The target is a bacterial DUF4440 domain-containing protein, and the sequence shown may be only one domain of it.

Target sequence: MVLPPELARVLTDYEAYWKAGDAAALARLFTDDGFVLPPGQPLVRGRAAIQKLYTGPGSPLSLRAFAYAMHGKVGYIIGGFSPERGTPDEGKFTLTLRKDKHGRWLIVSDMDNFNRRRP

Starting binder, a 92-residue minibinder: QEYSVEEKRKDIEKLFENPDEDTRAELYAKYGFYQIKRMFYFARKYKEIKKIPDPEERRKKKEELLEMAGDKGFDKFGFKSGKELLEYLDKQ

Predicted structure:
Amino acid sequence: MVLPPELARVLTDYEAYWKAGDAAALARLFTDDGFVLPPGQPLVRGRAAIQKLYTGPGSPLSLRAFAYAMHGKVGYIIGGFSPERGTPDEGKFTLTLRKDKHGRWLIVSDMDNFNRRRP
Amino acid sequence: QEYSVEEKRKDIEKLFENPDEDTRAELYAKYGFYQIKRMFYFARKYKEIKKIPDPEERRKKKEELLEMAGDKGFDKFGFKSGKELLEYLDKQ
């Protein structure tokens, strides 16, 4: 799967900021009133709360895209995540995206969960 | 909800003891998905480092792990830093 460069940047930046443990940079990938919908927890809304959610030590992350679409200023990416490139995915995600007035694609919502479940 | 430092440290020790799925689910619920996910990587690397026979190589690998991880987010588990966590684990 080959993403258009403007969508590929979203995943590339997310990987880099996650690896660096840069929660402020991660939060800036979202729209001002964006959402994270984490597994098994209440949703988190807004850049300040998202930054708090993402605070933690740096660790590797690999994101793979399976599908995307763009129409006007709205788009989505469906993908999978793993701890390291070349390893099996541990989970999957959907990103809903919006293009801002400067031409940047930002995350409106990020929903993900593990591929494995617990009863 | 606030847990004592002792409770937090005992909870994080579970990550280093190869926890079953129920224990992992409890840790995710208690501390958050992303926080525990990041800590699983740290725990895996620590376990790999422990298996290295050469003490000098272990020290170098610990330094590399700490540099990559930085110091943010360990307070949620009752530690001032990744270094303090590693020192704690080495004594267990």

Every structure here is a computed model, and every change in binding is a computational estimate made from those modelled interfaces, not a measurement.

Round 1: position 37

The change is p.Lys37Ile, in helix 3 of the binder. In the starting design, which is the first current lead, Lys37 forms a salt bridge with the target's Glu90.

In the p.Lys37Ile variant, the predicted interaction with the target is preserved. Ile37 gives up the charge pairing and rests against the target's Trp18 instead. Greasy contact with an aromatic ring probably makes up for the lost salt bridge. A tie does not displace the lead, so Lys37 stays.

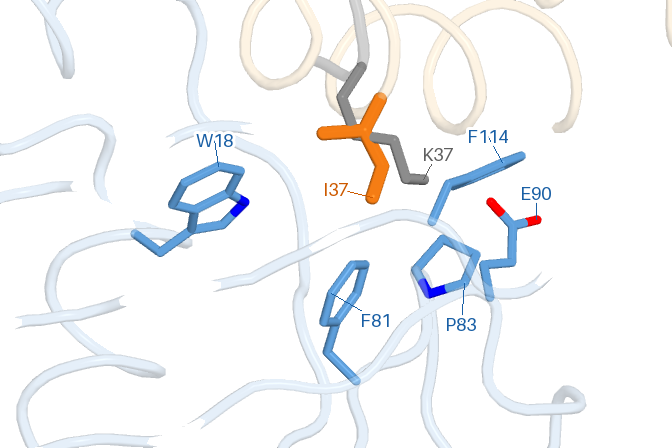
Close-up of p.Lys37Ile near target Trp18, Phe81, Pro83, Glu90 and Phe114, with the old side chain in gray, the new one in orange and the target's residues in blue. The close-ups each come from a single predicted structure, whose polar contacts are dashed; a bond that most other predictions lack is treated as absent in the text.

Round 2: positions 33, 38 and 74

Three changes come together: p.Phe33Met and p.Arg38Tyr in helix 3, and p.Phe74Met in a loop. Phe33 lies against the target's Pro39, Phe81 and Phe114. Arg38 hydrogen-bonds to the backbone of target Trp18, Tyr54 and Pro57 and lies along Trp18, Gly56 and Pro57. Phe74 covers Pro57.

The predicted outcome of the three changes for engagement of the target is a large loss. The model finds no placement it can trust, so there are no new contacts to read. Tyrosine lacks arginine's positive charge, which may matter at 38, but the three effects cannot be separated. The lead is unchanged.

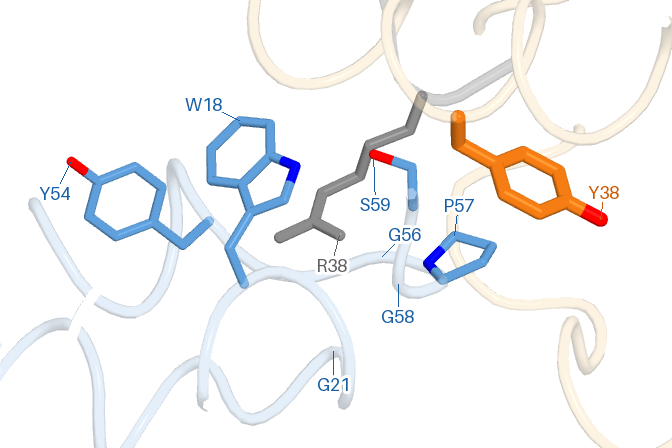
Close-up of p.Arg38Tyr near target Trp18, Gly21, Tyr54, Gly56, Pro57, Gly58 and Ser59.

Round 3: position 74

The change is p.Phe74Asp, alone. Phe74 sits in a binder loop, with its ring against the target's Pro57.

What the p.Phe74Asp variant does to binding, relative to the current lead, is reduce it, according to the model. Asp74 finds no lasting partner on the target, and the whole binder shifts. Phe33 picks up contacts with Asp112 and Asn113, and Tyr28 with Pro39, while Gln35 loses its hydrogen bond to the backbone of Leu53 and Lys37 its salt bridge with Glu90. A small charged group is likely a poor substitute for an aromatic ring against proline. Phe74 stays.

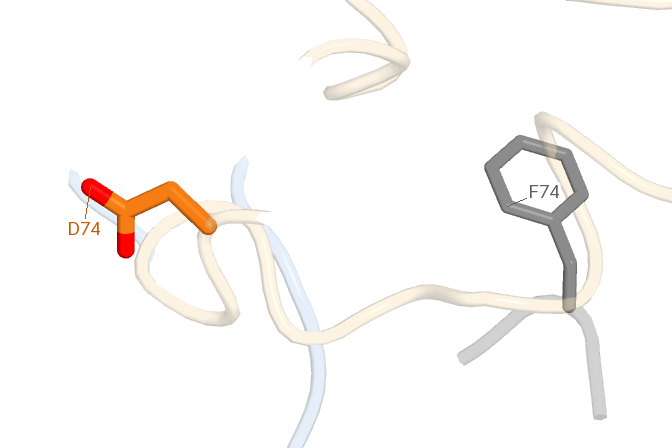
Close-up of p.Phe74Asp, with the old binder laid onto the new pose and no target residue close enough to be drawn.

Round 4: positions 37 and 74

Here p.Lys37Glu in helix 3 joins p.Phe74Arg in the loop. Lys37 pairs with the target's Glu90, and Phe74 covers Pro57.

Together, p.Lys37Glu and p.Phe74Arg appear to impair binding to the target severely, by prediction. No reliable pose emerges, so the new side chains cannot be assigned contacts. Glu37 would bring a negative charge towards the negative Glu90, a plausible source of repulsion, though the share owed to each change is unknown. Neither is kept.

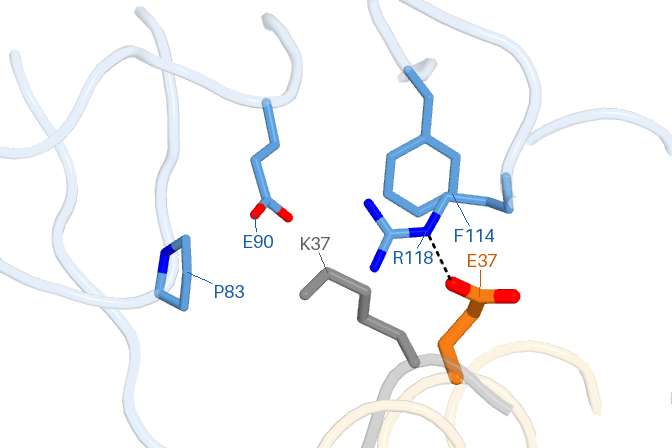
Close-up of p.Lys37Glu near target Pro83, Glu90, Phe114 and Arg118.

Round 5: positions 37 and 38

Two neighbours in helix 3 change: p.Lys37Gly and p.Arg38Tyr. Lys37 has its salt bridge with target Glu90. Arg38 has its hydrogen bonds to the backbone of Trp18, Tyr54 and Pro57, and its broad contact with Trp18, Gly56 and Pro57.

Incorporating p.Lys37Gly and p.Arg38Tyr is predicted to reduce affinity. The modelled pose is again too uncertain to show what replaces the old contacts. Both changes remove a positive charge, and glycine removes the side chain altogether, which may explain the drop without dividing it between them. The lead keeps Lys37 and Arg38.

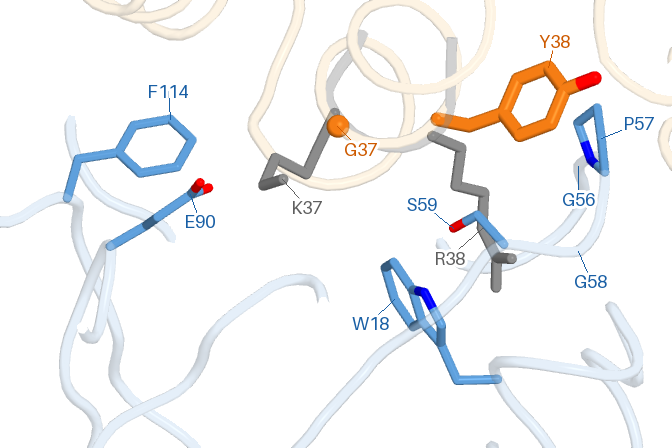
Close-up of p.Lys37Gly and p.Arg38Tyr near target Trp18, Gly56, Pro57, Gly58, Ser59, Glu90 and Phe114.

Round 6: positions 33 and 38

The pair is p.Phe33Ile and p.Arg38Glu, both in helix 3. Phe33 touches the target's Pro39, Phe81 and Phe114, while Arg38 spans Trp18, Gly56 and Pro57 and hydrogen-bonds to backbone there and at Tyr54.

In the p.Phe33Ile, p.Arg38Glu variant, the predicted interaction with the target is greatly weakened. The model cannot settle the complex. Reversing the charge at 38 is a likely contributor, but this pair does not isolate it from the loss of the ring at 33. The lead stands.

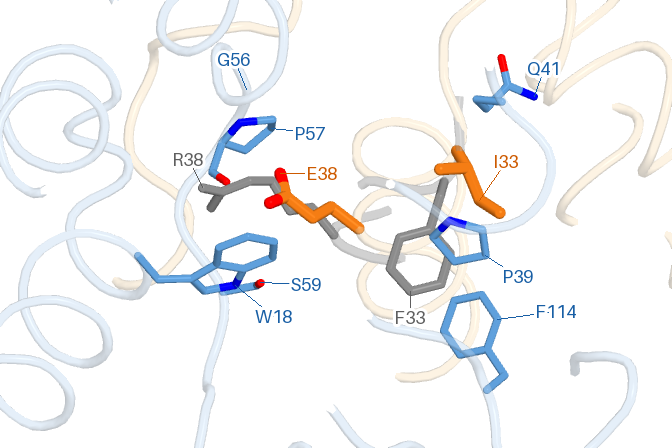
Close-up of p.Phe33Ile and p.Arg38Glu near target Trp18, Pro39, Gln41, Gly56, Pro57, Ser59 and Phe114.

Round 7: position 73

The change is p.Gly73Tyr, in the loop beside Phe74. With no side chain, Gly73 only grazes the target's Gly56 and Pro57.

The predicted outcome of p.Gly73Tyr for engagement of the target is a large loss. No dependable pose is left to inspect. Since this change is alone, position 73 itself is responsible, and the likely reason is size: a tyrosine needs room that a glycine close to the target does not. Gly73 stays.

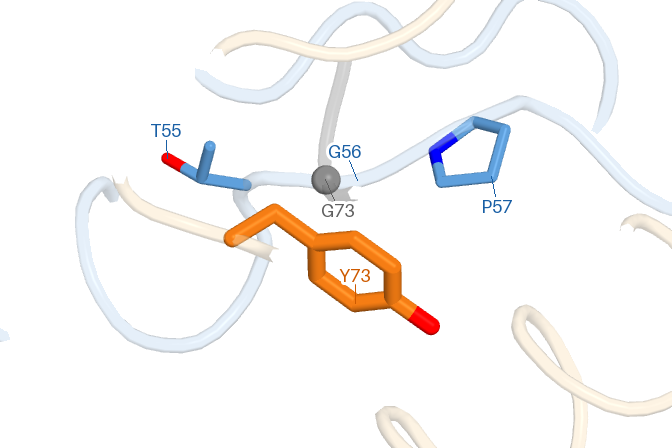
Close-up of p.Gly73Tyr near target Thr55, Gly56 and Pro57.

Round 8: positions 21 and 34

The changes are p.Glu21Leu in helix 2 and p.Tyr34Phe in helix 3. Glu21 forms a salt bridge with the target's Arg116. Tyr34 nestles among Trp18, Val36, Pro38, Leu53 and Tyr54 and hydrogen-bonds to Asp112.

What this double variant does to binding, relative to the current lead, is reduce it, by the model's estimate. Leu21 only brushes Arg116 and Arg117. Phe34 keeps most of its greasy neighbours but loses Pro38 and the hydrogen bond to Asp112. Lys37 also swaps its Glu90 salt bridge for contact with Trp18. Two polar links to the target vanish at once, a reasonable explanation that leaves their relative weight open. Neither change is carried forward.

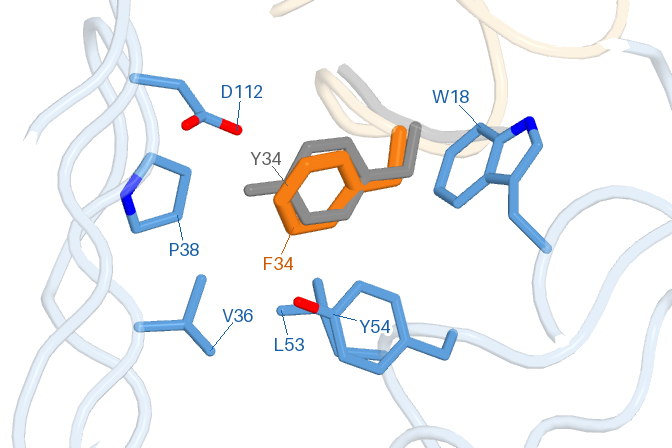
Close-up of p.Tyr34Phe near target Trp18, Val36, Pro38, Leu53, Tyr54 and Asp112.

Round 9: positions 21, 38 and 39

Three changes arrive together: p.Glu21Phe in helix 2, with p.Arg38Thr and p.Met39Gly in helix 3. Glu21 pairs with the target's Arg116, Arg38 makes its backbone hydrogen bonds and wide contact around Trp18 and Pro57, and Met39 lightly touches Pro57.

The triple variant appears to impair binding to the target, by prediction. Phe21 still lies against Arg116, but without the charge pairing. Thr38 reaches Pro57 and Ser59, with a hydrogen bond to Ser59, and no longer touches Trp18. Gly39 touches nothing consistently. Threonine is probably too short to cover arginine's ground, though the loss belongs to the trio. The lead is unchanged.

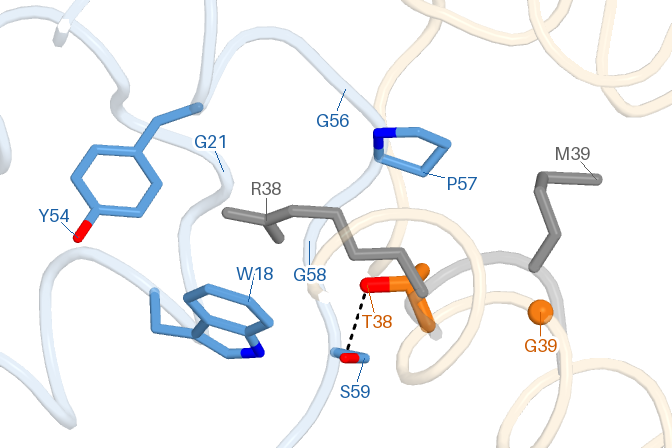
Close-up of p.Arg38Thr and p.Met39Gly near target Trp18, Gly21, Tyr54, Gly56, Pro57, Gly58 and Ser59.

Round 10: position 38

The change is p.Arg38Leu, alone. Arg38 is still the helix 3 residue that hydrogen-bonds to the backbone of target Trp18, Tyr54 and Pro57 while lying against Trp18, Gly56 and Pro57.

Incorporating p.Arg38Leu is predicted to reduce affinity by a large margin. The complex has no convincing modelled pose. Leucine can offer greasy contact but no hydrogen bonds from its side chain, so the polar half of arginine's role is probably what is missed. Arg38 stays.

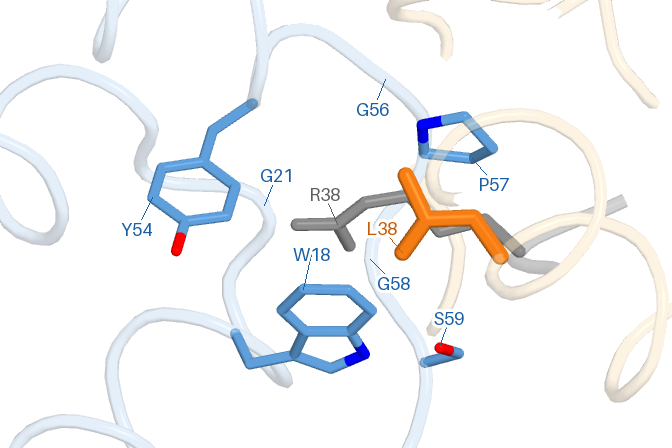
Close-up of p.Arg38Leu near target Trp18, Gly21, Tyr54, Gly56, Pro57, Gly58 and Ser59.

Round 11: positions 35 and 44

Two helix 3 changes are paired: p.Gln35Arg and p.Arg44Gln. Gln35 hydrogen-bonds to the backbone of the target's Leu53, and Arg44 forms a salt bridge with Glu84.

In the p.Gln35Arg, p.Arg44Gln variant, the predicted interaction with the target is strengthened. Arg35 now hydrogen-bonds to the backbone of Lys52, while Gln44 has no steady partner. The longer side chain at 35 may simply reach a better spot, but the pair is not split, and the lost salt bridge at 44 leaves part of the gain unexplained. Both changes are carried forward in the new current lead.

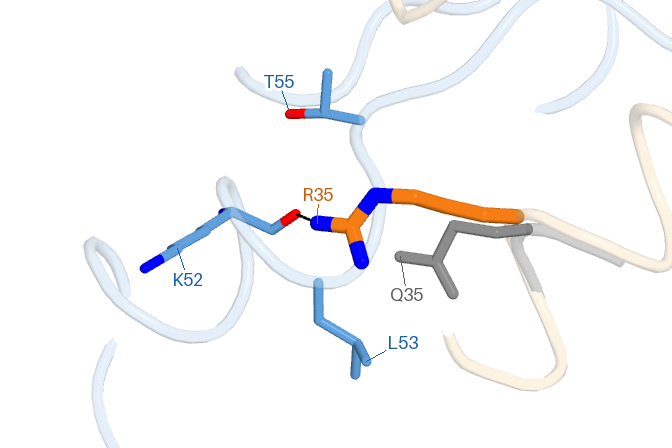
Close-up of p.Gln35Arg near target Lys52, Leu53 and Thr55.

Round 12: positions 32, 35 and 38

On the new lead, p.Gly32Thr in a loop joins p.Arg35Asp and p.Arg38Gly in helix 3. Gly32 skims the target's Gln41. Arg35 hydrogen-bonds to the backbone of Lys52. Arg38 does the same with Trp18 and Pro57 and lies against Trp18, Gly56, Pro57 and Ser59.

The predicted outcome of this triple change for engagement of the target is a large loss. Thr32 gains fuller contact with Gln41, but Asp35 holds nothing steadily and Gly38 merely skirts Pro57, Gly58 and Ser59. The binder shifts, and Ala69 loses its backbone pairing with Gly58. Giving up two long, positive side chains is the likely problem, with the shares unresolved. All three changes are dropped.

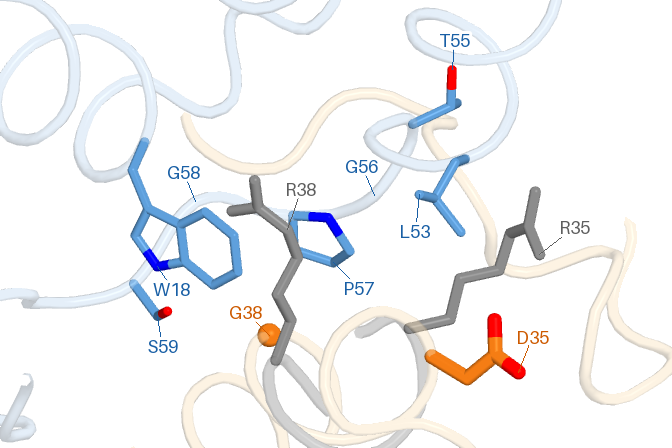
Close-up of p.Arg35Asp and p.Arg38Gly near target Trp18, Leu53, Thr55, Gly56, Pro57, Gly58 and Ser59.

Round 13: positions 38 and 74

The changes are p.Arg38Tyr in helix 3 and p.Phe74Tyr in the loop. Arg38 holds the backbone of target Trp18 and Pro57 and lies against Trp18, Gly56, Pro57 and Ser59. Phe74 covers Pro57.

What this pair does to binding, relative to the current lead, is reduce it sharply, the model suggests. It yields no pose worth interpreting. Phe74Tyr keeps an aromatic ring, so the loss of positive charge at 38 is the more suspect change, though this round cannot prove it. Arg38 and Phe74 remain.

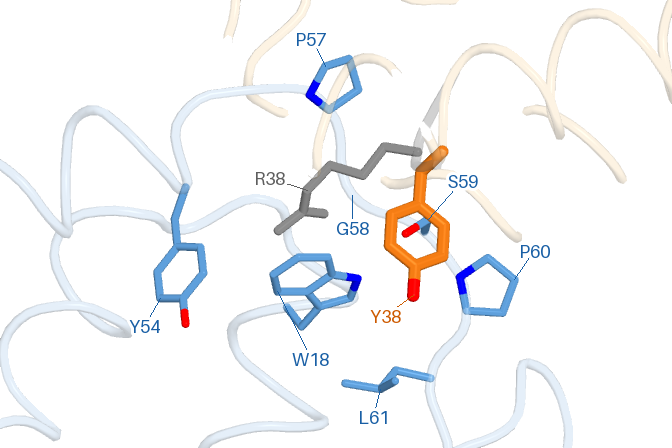
Close-up of p.Arg38Tyr near target Trp18, Tyr54, Pro57, Gly58, Ser59, Pro60 and Leu61.

Round 14: positions 38 and 69

This time p.Arg38Tyr is combined with p.Ala69Arg in helix 4. Arg38 has the same contacts around Trp18 and Pro57, and Ala69 forms a backbone-to-backbone hydrogen bond with the target's Gly58.

Together, p.Arg38Tyr and p.Ala69Arg appear to impair binding to the target severely, by prediction. The pose is unresolved. A bulky arginine where a small alanine sits close to the target may add crowding to whatever tyrosine costs at 38, but the two are not separated. The lead is unchanged.

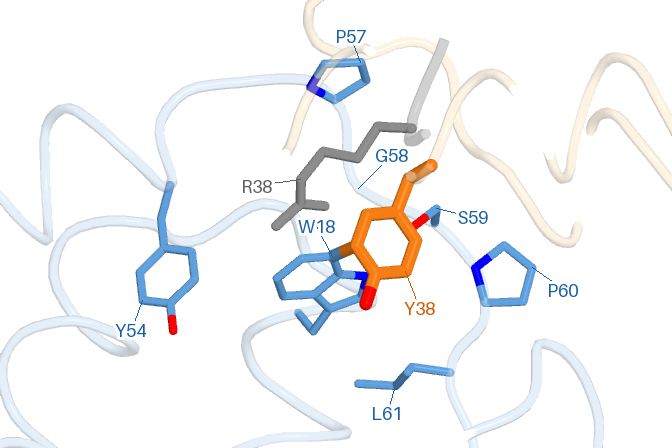
Close-up of p.Arg38Tyr near target Trp18, Tyr54, Pro57, Gly58, Ser59, Pro60 and Leu61.

Round 15: position 69

The change is p.Ala69Asn, alone in helix 4. Ala69's contact is that backbone-to-backbone hydrogen bond with target Gly58.

Incorporating p.Ala69Asn is predicted to reduce affinity. Asn69 now lies against Pro57, and the backbone bond to Gly58 is gone. Elsewhere Glu21 regains a salt bridge with Arg116, which does not rescue the design. The larger side chain probably disturbs the close approach that alanine allows. Ala69 stays.

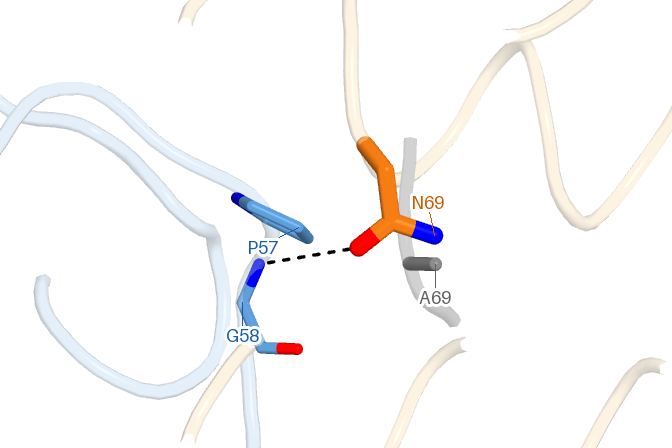
Close-up of p.Ala69Asn near target Pro57 and Gly58.

Round 16: position 38

The change is p.Arg38Glu, alone. Arg38 still hydrogen-bonds to the backbone of target Trp18 and Pro57 and lies against Trp18, Gly56, Pro57 and Ser59.

In the p.Arg38Glu variant, the predicted interaction with the target is greatly weakened. No confident arrangement survives. Glutamate is shorter than arginine and carries the opposite charge, so it is probably a poor match for a site that arginine fills well. Arg38 is retained.

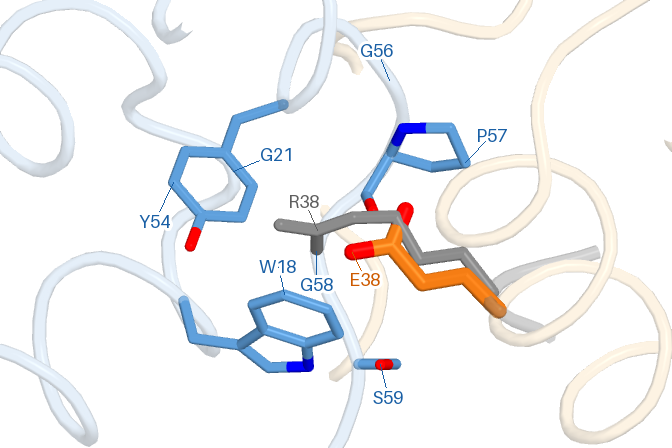
Close-up of p.Arg38Glu near target Trp18, Gly21, Tyr54, Gly56, Pro57, Gly58 and Ser59.

Round 17: position 33

The change is p.Phe33Asn, alone in helix 3. In the current lead, Phe33 lies against the target's Pro39 and Phe114, and its backbone hydrogen-bonds to Gln41.

The predicted outcome of p.Phe33Asn for engagement of the target is an improvement. Asn33 stays against Pro39 and its side chain hydrogen-bonds to that residue's backbone. Around it, Tyr28 moves onto Phe114, Arg24 forms a salt bridge with Glu90 and Lys37 reaches Trp18, while Arg35 loses its bond to Lys52 and Tyr41 its contact with Ser59. A smaller, polar side chain probably suits this spot by bonding to backbone and leaving room for its neighbours. Asn33 joins the new current lead.

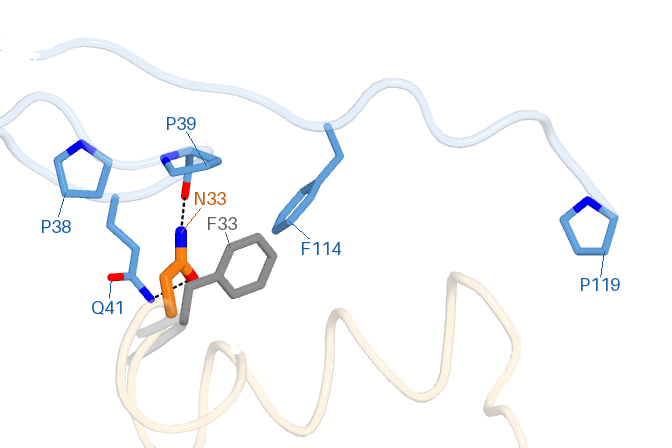
Close-up of p.Phe33Asn near target Pro38, Pro39, Gln41, Phe114 and Pro119.

Round 18: position 34

The change is p.Tyr34Phe, alone. Tyr34 is surrounded by the target's Trp18, Val36, Pro38, Leu53, Tyr54 and Asp112, and hydrogen-bonds to Asp112.

What the p.Tyr34Phe variant does to binding, relative to the current lead, is reduce it sharply, in the model's estimate. Phe34 keeps Val36, Leu53 and Tyr54 but loses Trp18, Pro38 and Asp112; Lys37 gains contact with Phe114. The only chemical difference is the hydroxyl, so the lost hydrogen bond is the likeliest cause. Tyr34 stays in the lead.

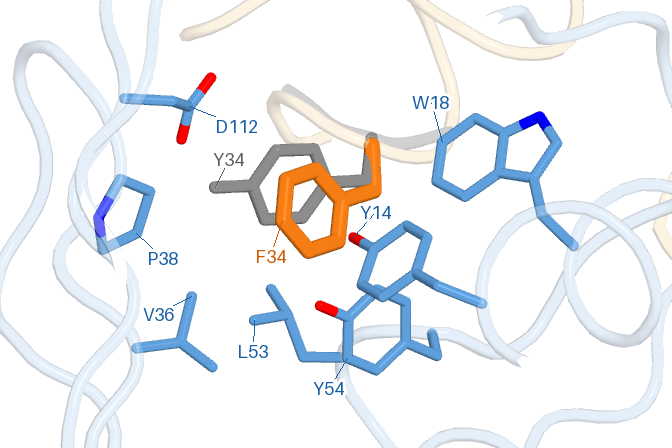
Close-up of p.Tyr34Phe near target Tyr14, Trp18, Val36, Pro38, Leu53, Tyr54 and Asp112.

Round 19: positions 25, 34 and 38

The changes are p.Ala25Glu in helix 2, with p.Tyr34Phe and p.Arg38Lys in helix 3. Ala25 has no steady contact with the target. Tyr34 has the pocket and the Asp112 hydrogen bond just described. Arg38 hydrogen-bonds to the backbone of Trp18, Tyr54 and Pro57, lies against Trp18, Gly56, Pro57 and Ser59, and uses its own backbone to bond to Ser59.

The triple variant appears to improve binding to the target, by prediction. Glu25 forms a salt bridge with Arg116, and Asp22 gains one too. Phe34 holds Trp18, Val36, Leu53 and Tyr54 without the bond to Asp112. Lys38 keeps its hydrogen bonds to the backbone of Trp18 and Pro57. New negative charge facing Arg116 may outweigh what Phe34 gives up, but the three changes are not tested separately here. All three enter the lead.

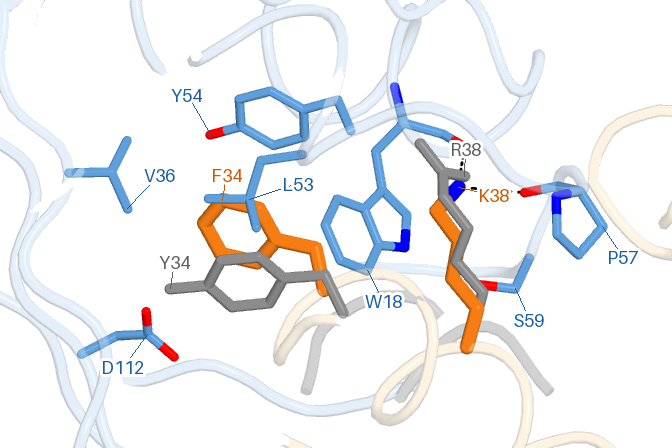
Close-up of p.Tyr34Phe and p.Arg38Lys near target Trp18, Val36, Leu53, Tyr54, Pro57, Ser59 and Asp112.

The final design

This lead is the best design overall. It differs from the start by p.Ala25Glu, p.Phe33Asn, p.Tyr34Phe, p.Gln35Arg, p.Arg38Lys and p.Arg44Gln, and is predicted to bind far better, through an interface the model places with confidence.

Final binder sequence: QEYSVEEKRKDIEKLFENPDEDTREELYAKYGNFRIKKMFYFAQKYKEIKKIPDPEERRKKKEELLEMAGDKGFDKFGFKSGKELLEYLDKQ

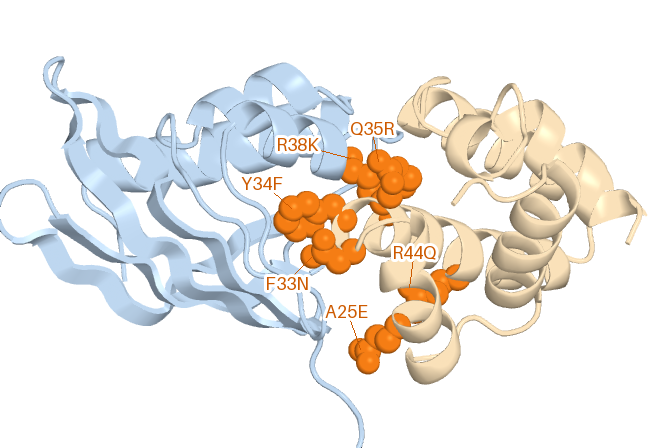
The whole final complex, with the target in pale blue, the binder in pale orange and the side chains that differ from the start as orange spheres.

What this target wants from a binder

The predictions favor a long, positive side chain at position 38, able to hydrogen-bond to the backbone of target Trp18 and Pro57 while lying against both. Leucine and glutamate each fail there alone; tyrosine, threonine and glycine appear only in losing combinations. Lysine works in company, but is untested alone.

Position 34 needs an aromatic ring among Trp18, Val36, Leu53 and Tyr54. Tyrosine's bond to Asp112 matters in one context, yet phenylalanine is accepted alongside Glu25 and Lys38. In the final model, Lys37 forms a salt bridge with Asp112, which may help. Position 37 itself is flexible: isoleucine is tolerated, whereas glutamate and glycine appear only in losing pairs.

At 33, a small polar asparagine against Pro39 is favored over phenylalanine. At 35, arginine reaching the backbone of Lys52 looks good, though its gain came with a change at 44. On helix 2, acidic residues at 21, 22 and 25 suit the target's Arg116; greasy replacements at 21 appear only in losing combinations. Arg24 sits near that same positive charge, a possible weak point.

Close to Gly56, Pro57 and Gly58, the predictions favor keeping glycine at 73 and alanine at 69, where larger side chains cost binding, and phenylalanine at 74, where aspartate does. Above all, avoid negative charge at 38 and bulk at 73.